Mutating a nanobody against a helix-turn-helix protein

The target is a helix-turn-helix type 11 domain-containing protein from Candidatus Roizmanbacteria: MVTNTARKIQEYLIVHKQVTSKQLSEYLGISRQALFRHLPKLLAEGKIGKIGKPPVVFYQPPQRTYGREPVGNN

The starting binder is a nanobody (VHH): QVQLVESGGGLVQAGGSLRLSCAASGIEYDYFLMAWYRQDPGKQRALVARISYFGLTEYDDSVKGRFTISRDNAKNTVHLQMNSLKPEDTAVYYCNAFNFDKGKDYWGQGTQVTVSS

Backbone model:
Amino acid sequence: MVTNTARKIQEYLIVHKQVTSKQLSEYLGISRQALFRHLPKLLAEGKIGKIGKPPVVFYQPPQRTYGREPVGNN
Amino acid sequence: QVQLVESGGGLVQAGGSLRLSCAASGIEYDYFLMAWYRQDPGKQRALVARISYFGLTEYDDSVKGRFTISRDNAKNTVHLQMNSLKPEDTAVYYCNAFNFDKGKDYWGQGTQVTVSS
Repeated sequence: MVTNTARKIQEYLIVHKQVTSKQLSEYLGISRQALFRHLPKLLAEGKIGKIGKPPVVFYQPPQRTYGREPVGNN
Repeated sequence: QVQLVESGGGLVQAGGSLRLSCAASGIEYDYFLMAWYRQDPGKQRALVARISYFGLTEYDDSVKGRFTISRDNAKNTVHLQMNSLKPEDTAVYYCNAFNFDKGKDYWGQGTQVTVSS
């Protein structure tokens, strides 16, 4: 089941591109502990991405949603 | 079948207001970011405003403070309130729906906005 928190994470990353867990927890108004209950499932399902190594890790949207939208017929 | 139908465009004097509306059908509401883009002759479509399902907004710097995007999730409609219009705002405006779960964009046919001096 996709929670409202999970959807909020996905939307935030699409708008803000690359952010830290601190930025995510501050946006959501939840603890880092609570945030980390959501991130592993989203990553495993390919709904969000991650780049970098501890202690500096960024979360981002999946590759397809990164960048500008193309011009043309739809 | 996904359909986006824009309305509310037209001719208005500088300093005036218009309200654009977009009705979406055939989409899964929870996974869509809704947006308005504009297109000038010979240019690519450019983001004007975007709104997420939970109300996170993003605006192009040129429209901040003058335009307001809003969304009714129950009706799956999106609106762009355009105030203090300038001749530079003249363009074709397109409604966009982006399904972030599927990675797919959908586009309306566009509505003309013309601001006369």

The site combines a helical surface of the target, including Arg7, Glu11, Ile14 and Val15, with loop residues such as Lys47 and the stretch from Arg64 to Pro70. The nanobody meets it with its three binding loops, CDR1, CDR2 and CDR3. Numbering is sequential along each chain and follows no antibody scheme.

Every structure and outcome here is computed, and none is measured. Each candidate mutates the best design so far and is compared with it.

What does L56F do in CDR2, where Leu56 rests against the target's Tyr12, Val15 and Tyr27?

Result: A large predicted loss. The candidate has no reliable binding pose, so its contacts are unknown. The rigid ring may not fit where leucine does.

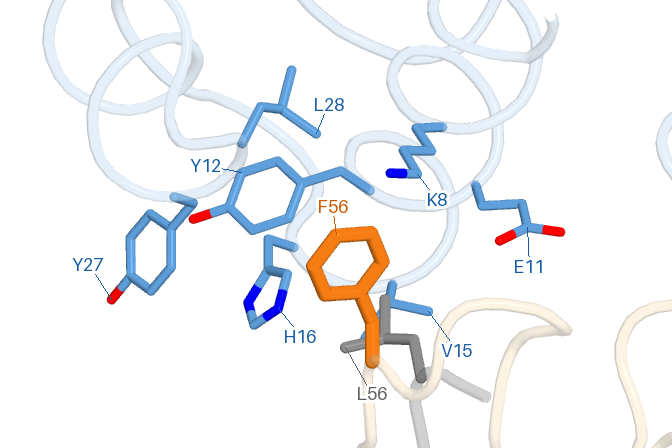
L56F, with the old side chain gray, the new one orange and target residues, including Tyr12, Val15 and Tyr27, blue. In every panel, a dashed line is a polar contact in that particular model; the description keeps to bonds found in a majority of the models.

What happens when F54L and F100P are combined? In CDR2, Phe54 touches the target's Asn4, Arg7, Lys8 and Glu11, and its backbone hydrogen-bonds to Glu11. In CDR3, Phe100 lies against the target's Gln10, Glu11 and Ile14.

Result: The candidate is far inferior by the score and cannot be placed with confidence. Losing two rings from the helical surface is a plausible cause, but the effects cannot be separated.

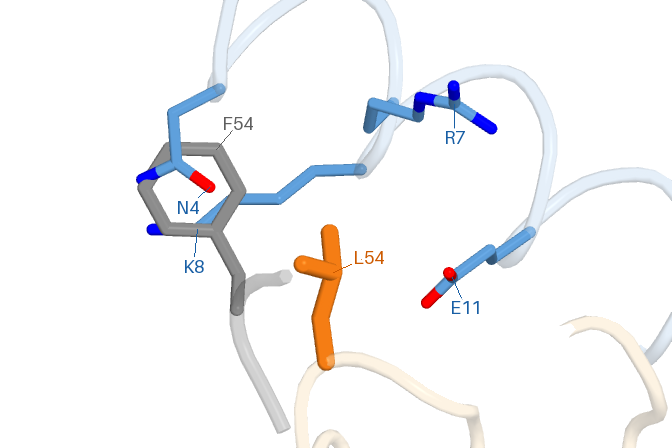
F54L beside target residues Asn4, Arg7, Lys8 and Glu11.

Ser52, in CDR2, touches the target's Glu11 and hydrogen-bonds to it. How does S52K fare?

Result: Predicted affinity is much lower, and the pose is uncertain. Although its charge complements the glutamate, lysine probably reaches too far to reproduce serine's hydrogen bond.

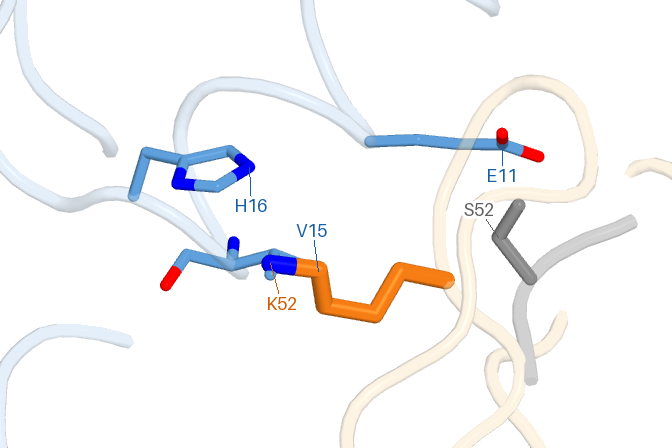
S52K laid onto the earlier design's pose, with target residues Glu11, Val15 and His16.

What about S52P, which puts proline in place of the same partner of the target's Glu11?

Result: A predicted loss, with no dependable pose. Proline has no hydroxyl to offer and may also distort the loop.

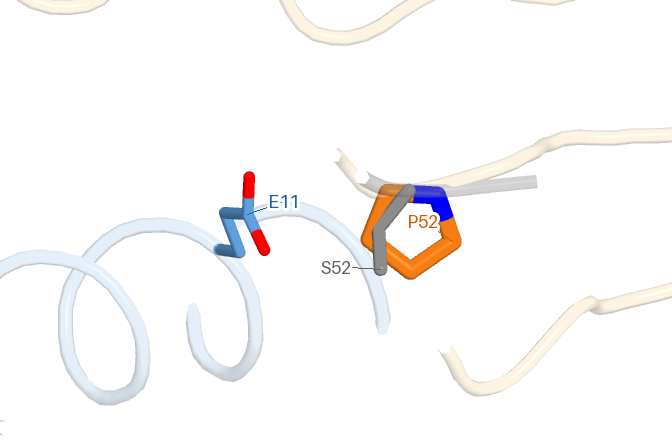
S52P beside the target's Glu11.

How does S52D compare, exchanging the hydroxyl that bonds to the target's Glu11 for a carboxylate?

Result: By the score, this candidate is far inferior. No clear pose emerges, but repulsion between neighboring negative charges is a likely reason.

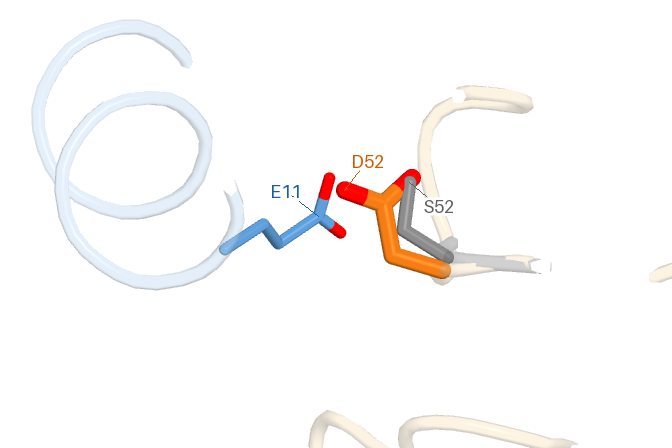
S52D laid onto the earlier design's pose, with the target's Glu11.

What follows from S52Y, which replaces the serine at the target's Glu11 with a large aromatic residue?

Result: Predicted affinity is about the same, and the starting nanobody remains the best design so far. The pose shifts, with Tyr52 lying against the target's Glu11, Ile14 and Val15. Binder Tyr31 gains a hydrogen bond to target Glu11, and binder Asp101 a salt bridge to target Arg7. Meanwhile, the binder's Asp30 and Leu33 lose hold of the target's Arg7 and Ile14, respectively. These changes may roughly cancel.

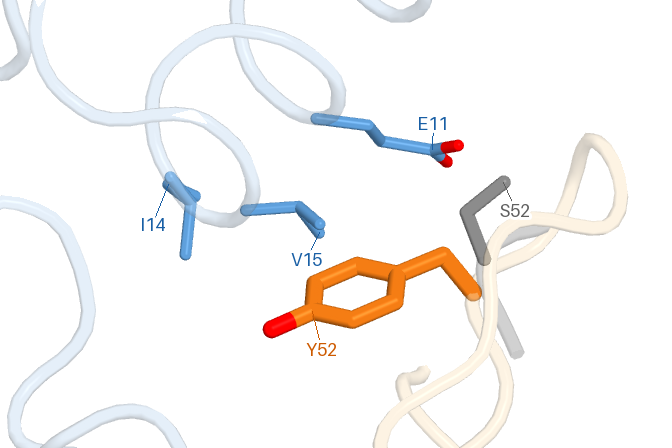
S52Y with target residues Glu11, Ile14 and Val15.

What is the effect of F54M, at the ring that touches the target's Asn4, Arg7, Lys8 and Glu11?

Result: Predicted affinity is lower, and the binder's placement is unresolved. A flexible chain may cover this patch less well than a flat ring.

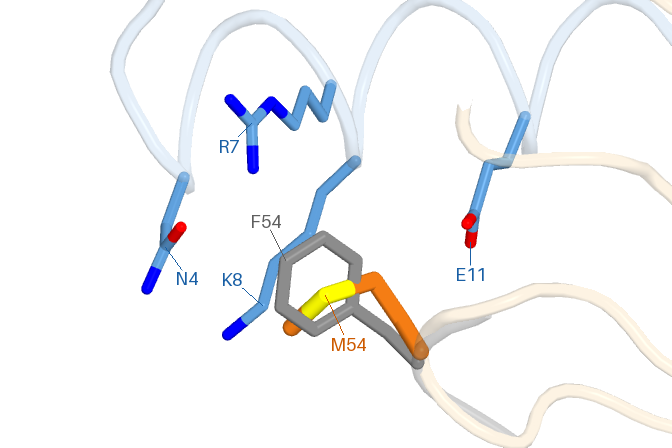
F54M laid onto the earlier design's pose, with target residues Asn4, Arg7, Lys8 and Glu11.

Leu33 in CDR1 contacts the target's Ile14, and Phe98 in CDR3 contacts the target's Thr65. What do L33V and F98W do together?

Result: The pair is inferior by the score and yields no trustworthy pose. Valine may be too short, or tryptophan too bulky.

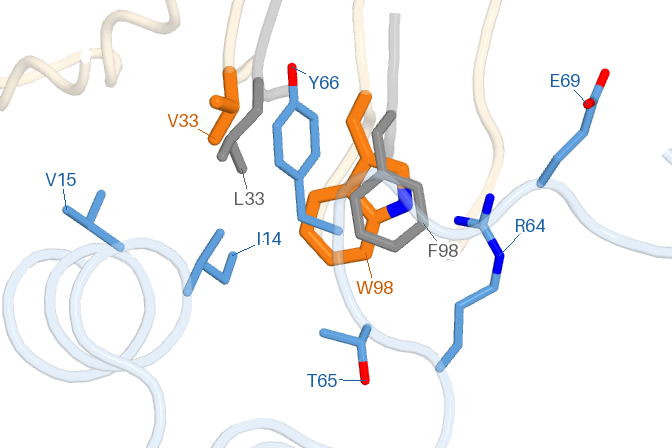
L33V and F98W with target residues including Ile14, Arg64, Thr65 and Tyr66.

How do D30Y and L56Y fare? Asp30, in CDR1, forms a salt bridge with the target's Arg7, while binder Leu56 sits against the target's Tyr12, Val15 and Tyr27.

Result: The predicted loss is large, and the pose is in doubt. Crowding at position 56 would agree with L56F, though the tyrosine at position 30 could also contribute.

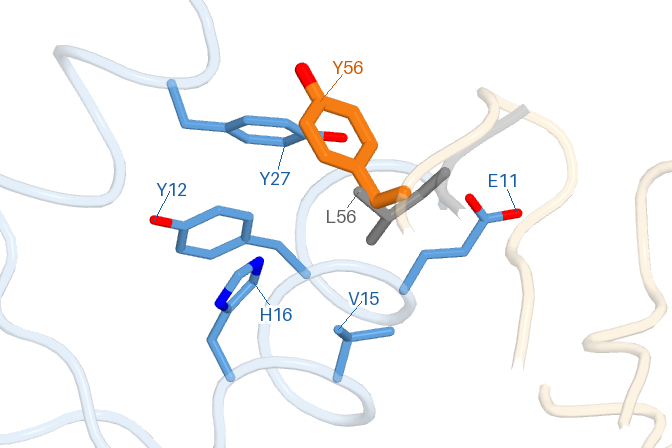
L56Y with target residues including Tyr12, Val15 and Tyr27.

What comes of D30N with F54H? The first removes the charge paired with the target's Arg7, and the second changes the ring lying on the target's Asn4, Arg7, Lys8 and Glu11.

Result: A predicted gain, and both mutations are carried forward. His54 keeps the backbone hydrogen bond and adds side-chain hydrogen bonds to the target's Asn4 and Glu11, while Asn30 only grazes target Arg7. The binder's Arg45 and Arg50 also gain contact with the target's Glu69 and Ile14, respectively. A polar ring plausibly suits this polar patch, but neither mutation is tested alone.

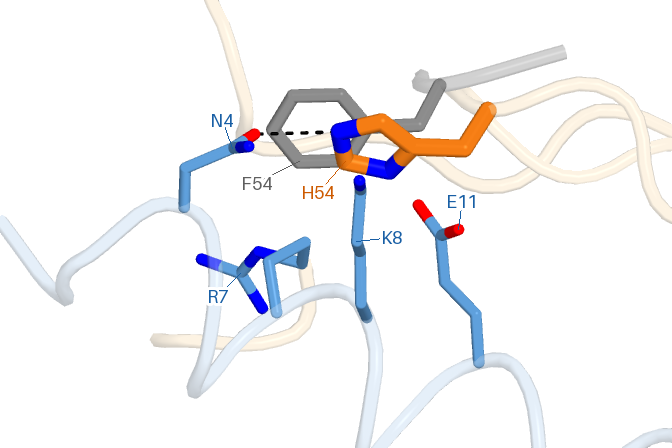
F54H among target residues Asn4, Arg7, Lys8 and Glu11.

Binder Phe100 now touches the target's Arg7, Gln10, Glu11 and Ile14. What does F100G do?

Result: Predicted affinity is far lower, with no convincing pose. Glycine removes the side chain, which probably leaves a gap and loosens CDR3.

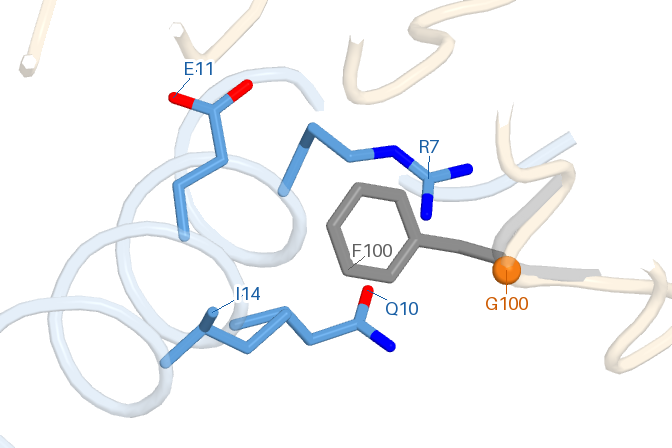
F100G laid onto the earlier design's pose, with target residues Arg7, Gln10, Glu11 and Ile14.

What happens with S52T, which adds a methyl group to the serine bonded to the target's Glu11?

Result: The candidate is superior by the score and becomes the best design so far. Thr52 keeps both the contact and the hydrogen bond, while binder Asp101 loses its salt bridge to target Lys47. The contacts do not explain the gain, though branching may steady the hydroxyl.

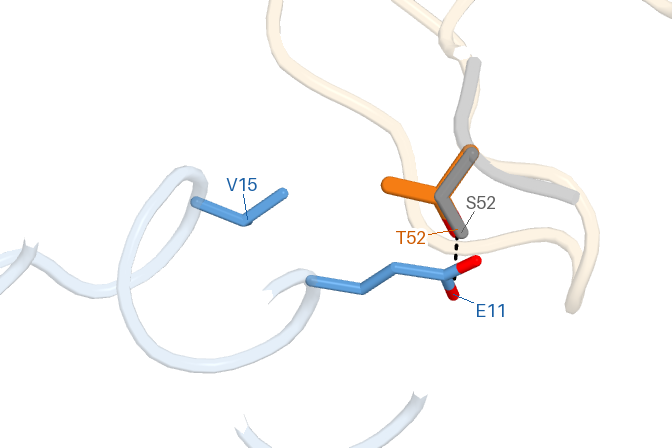
S52T beside target residues Glu11 and Val15.

How does F100L fare, replacing the ring that meets the target's Arg7, Gln10, Glu11 and Ile14?

Result: The score is essentially level, so Phe100 stays. Leu100 touches only Arg7 on the target, and binder Asp105 gains contact with target Arg68. Set beside F100G, this suggests that hydrophobic bulk matters here more than aromaticity.

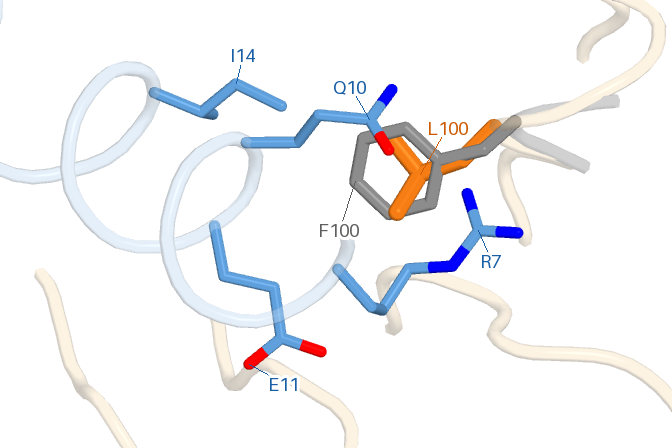
F100L with target residues Arg7, Gln10, Glu11 and Ile14.

What if F100L, at that same helical patch, comes with F98Y? Binder Phe98 currently lies against the target's Arg64 and Tyr66.

Result: There is no clear predicted change, and neither mutation is kept. Tyr98 hydrogen-bonds to target Arg64 and still touches Tyr66, while Leu100 meets the target's Arg7 and Gln10. The new bond may merely replace one with water.

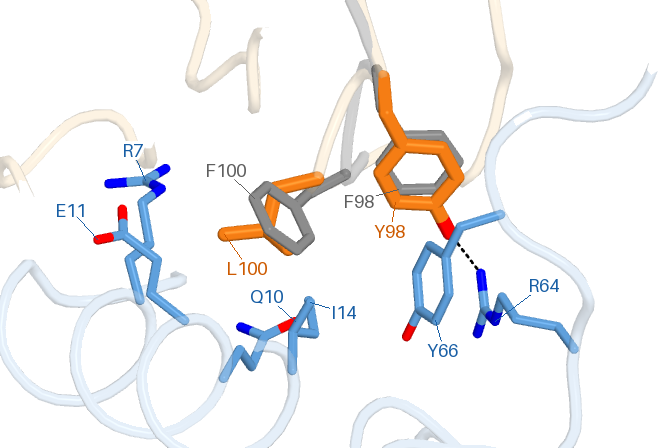
F98Y and F100L with target residues including Arg7, Gln10, Arg64 and Tyr66.

Tyr31 in CDR1 leans on the target's Arg7, and Asp101 in CDR3 now forms a salt bridge with it. What do Y31R and D101F do?

Result: Together they bring a large predicted loss and leave the pose undetermined. Adding a positive charge near that arginine while removing its acidic partner is probably unfavorable, though either mutation could dominate.

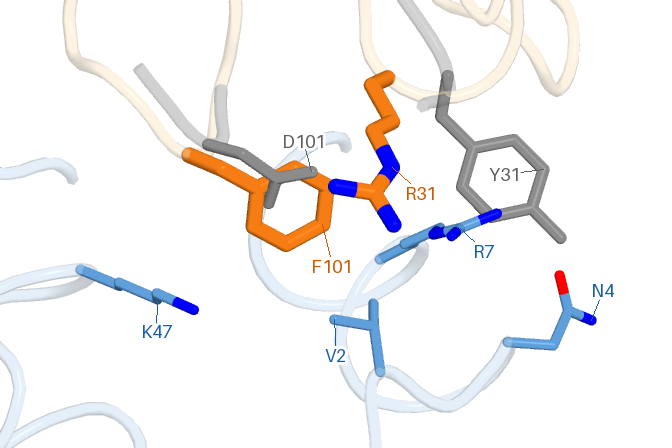
Y31R and D101F with target residues Val2, Asn4, Arg7 and Lys47.

What is the effect of Y31N, which swaps the ring against the target's Arg7 for a small amide?

Result: Predicted affinity is higher, and the mutation is kept. Asn31 makes little contact with that arginine, but binder Asn30 now lies against it and forms a backbone hydrogen bond with it. Binder Asp101 also regains its salt bridge to target Lys47. The smaller residue may let CDR1 settle closer.

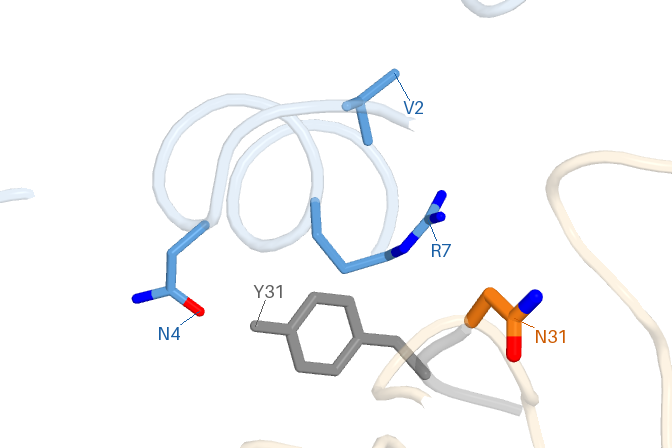
Y31N beside target residues Val2, Asn4 and Arg7.

The best design overall carries D30N, Y31N, S52T and F54H, has a confidently predicted interface, and is far superior to the start by the score: QVQLVESGGGLVQAGGSLRLSCAASGIEYNNFLMAWYRQDPGKQRALVARITYHGLTEYDDSVKGRFTISRDNAKNTVHLQMNSLKPEDTAVYYCNAFNFDKGKDYWGQGTQVTVSS

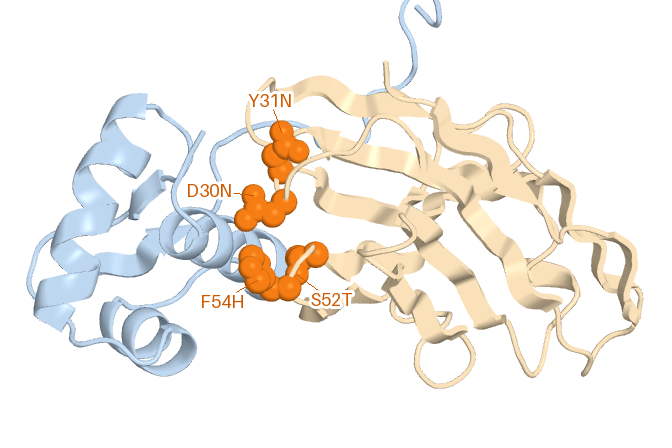
The final complex, with the target pale blue, the binder pale orange and the side chains that differ from the start as orange spheres.

The predictions favor a binder that surrounds the target's Glu11 with CDR2 hydrogen bonds, from the side chains of Thr52 and His54 and the backbones of Tyr53 and His54. Position 52 does best with a small hydroxyl-bearing residue, and tyrosine is tolerated with a shifted pose. Position 54 appears to prefer a ring, with histidine favored in combination with D30N.

Around the target's Arg7, they favor small neutral amides at binder positions 30 and 31, alongside the acidic Asp101 and phenylalanine or leucine at 100. Binder Leu33 covers target Ile14, and binder Leu56 fits against the target's Tyr12, Val15 and Tyr27. The target loop from Arg64 to Pro70 meets the binder's Phe98 and Asp105 and its framework residues Tyr37, Arg45 and Trp107, of which only Phe98 is varied here.

The predictions argue against lysine, aspartate or proline at binder position 52, methionine at 54, aromatic rings at 56 and glycine at 100. F54L with F100P, L33V with F98W, and Y31R with D101F are also disfavored, although that evidence applies only to the pairs.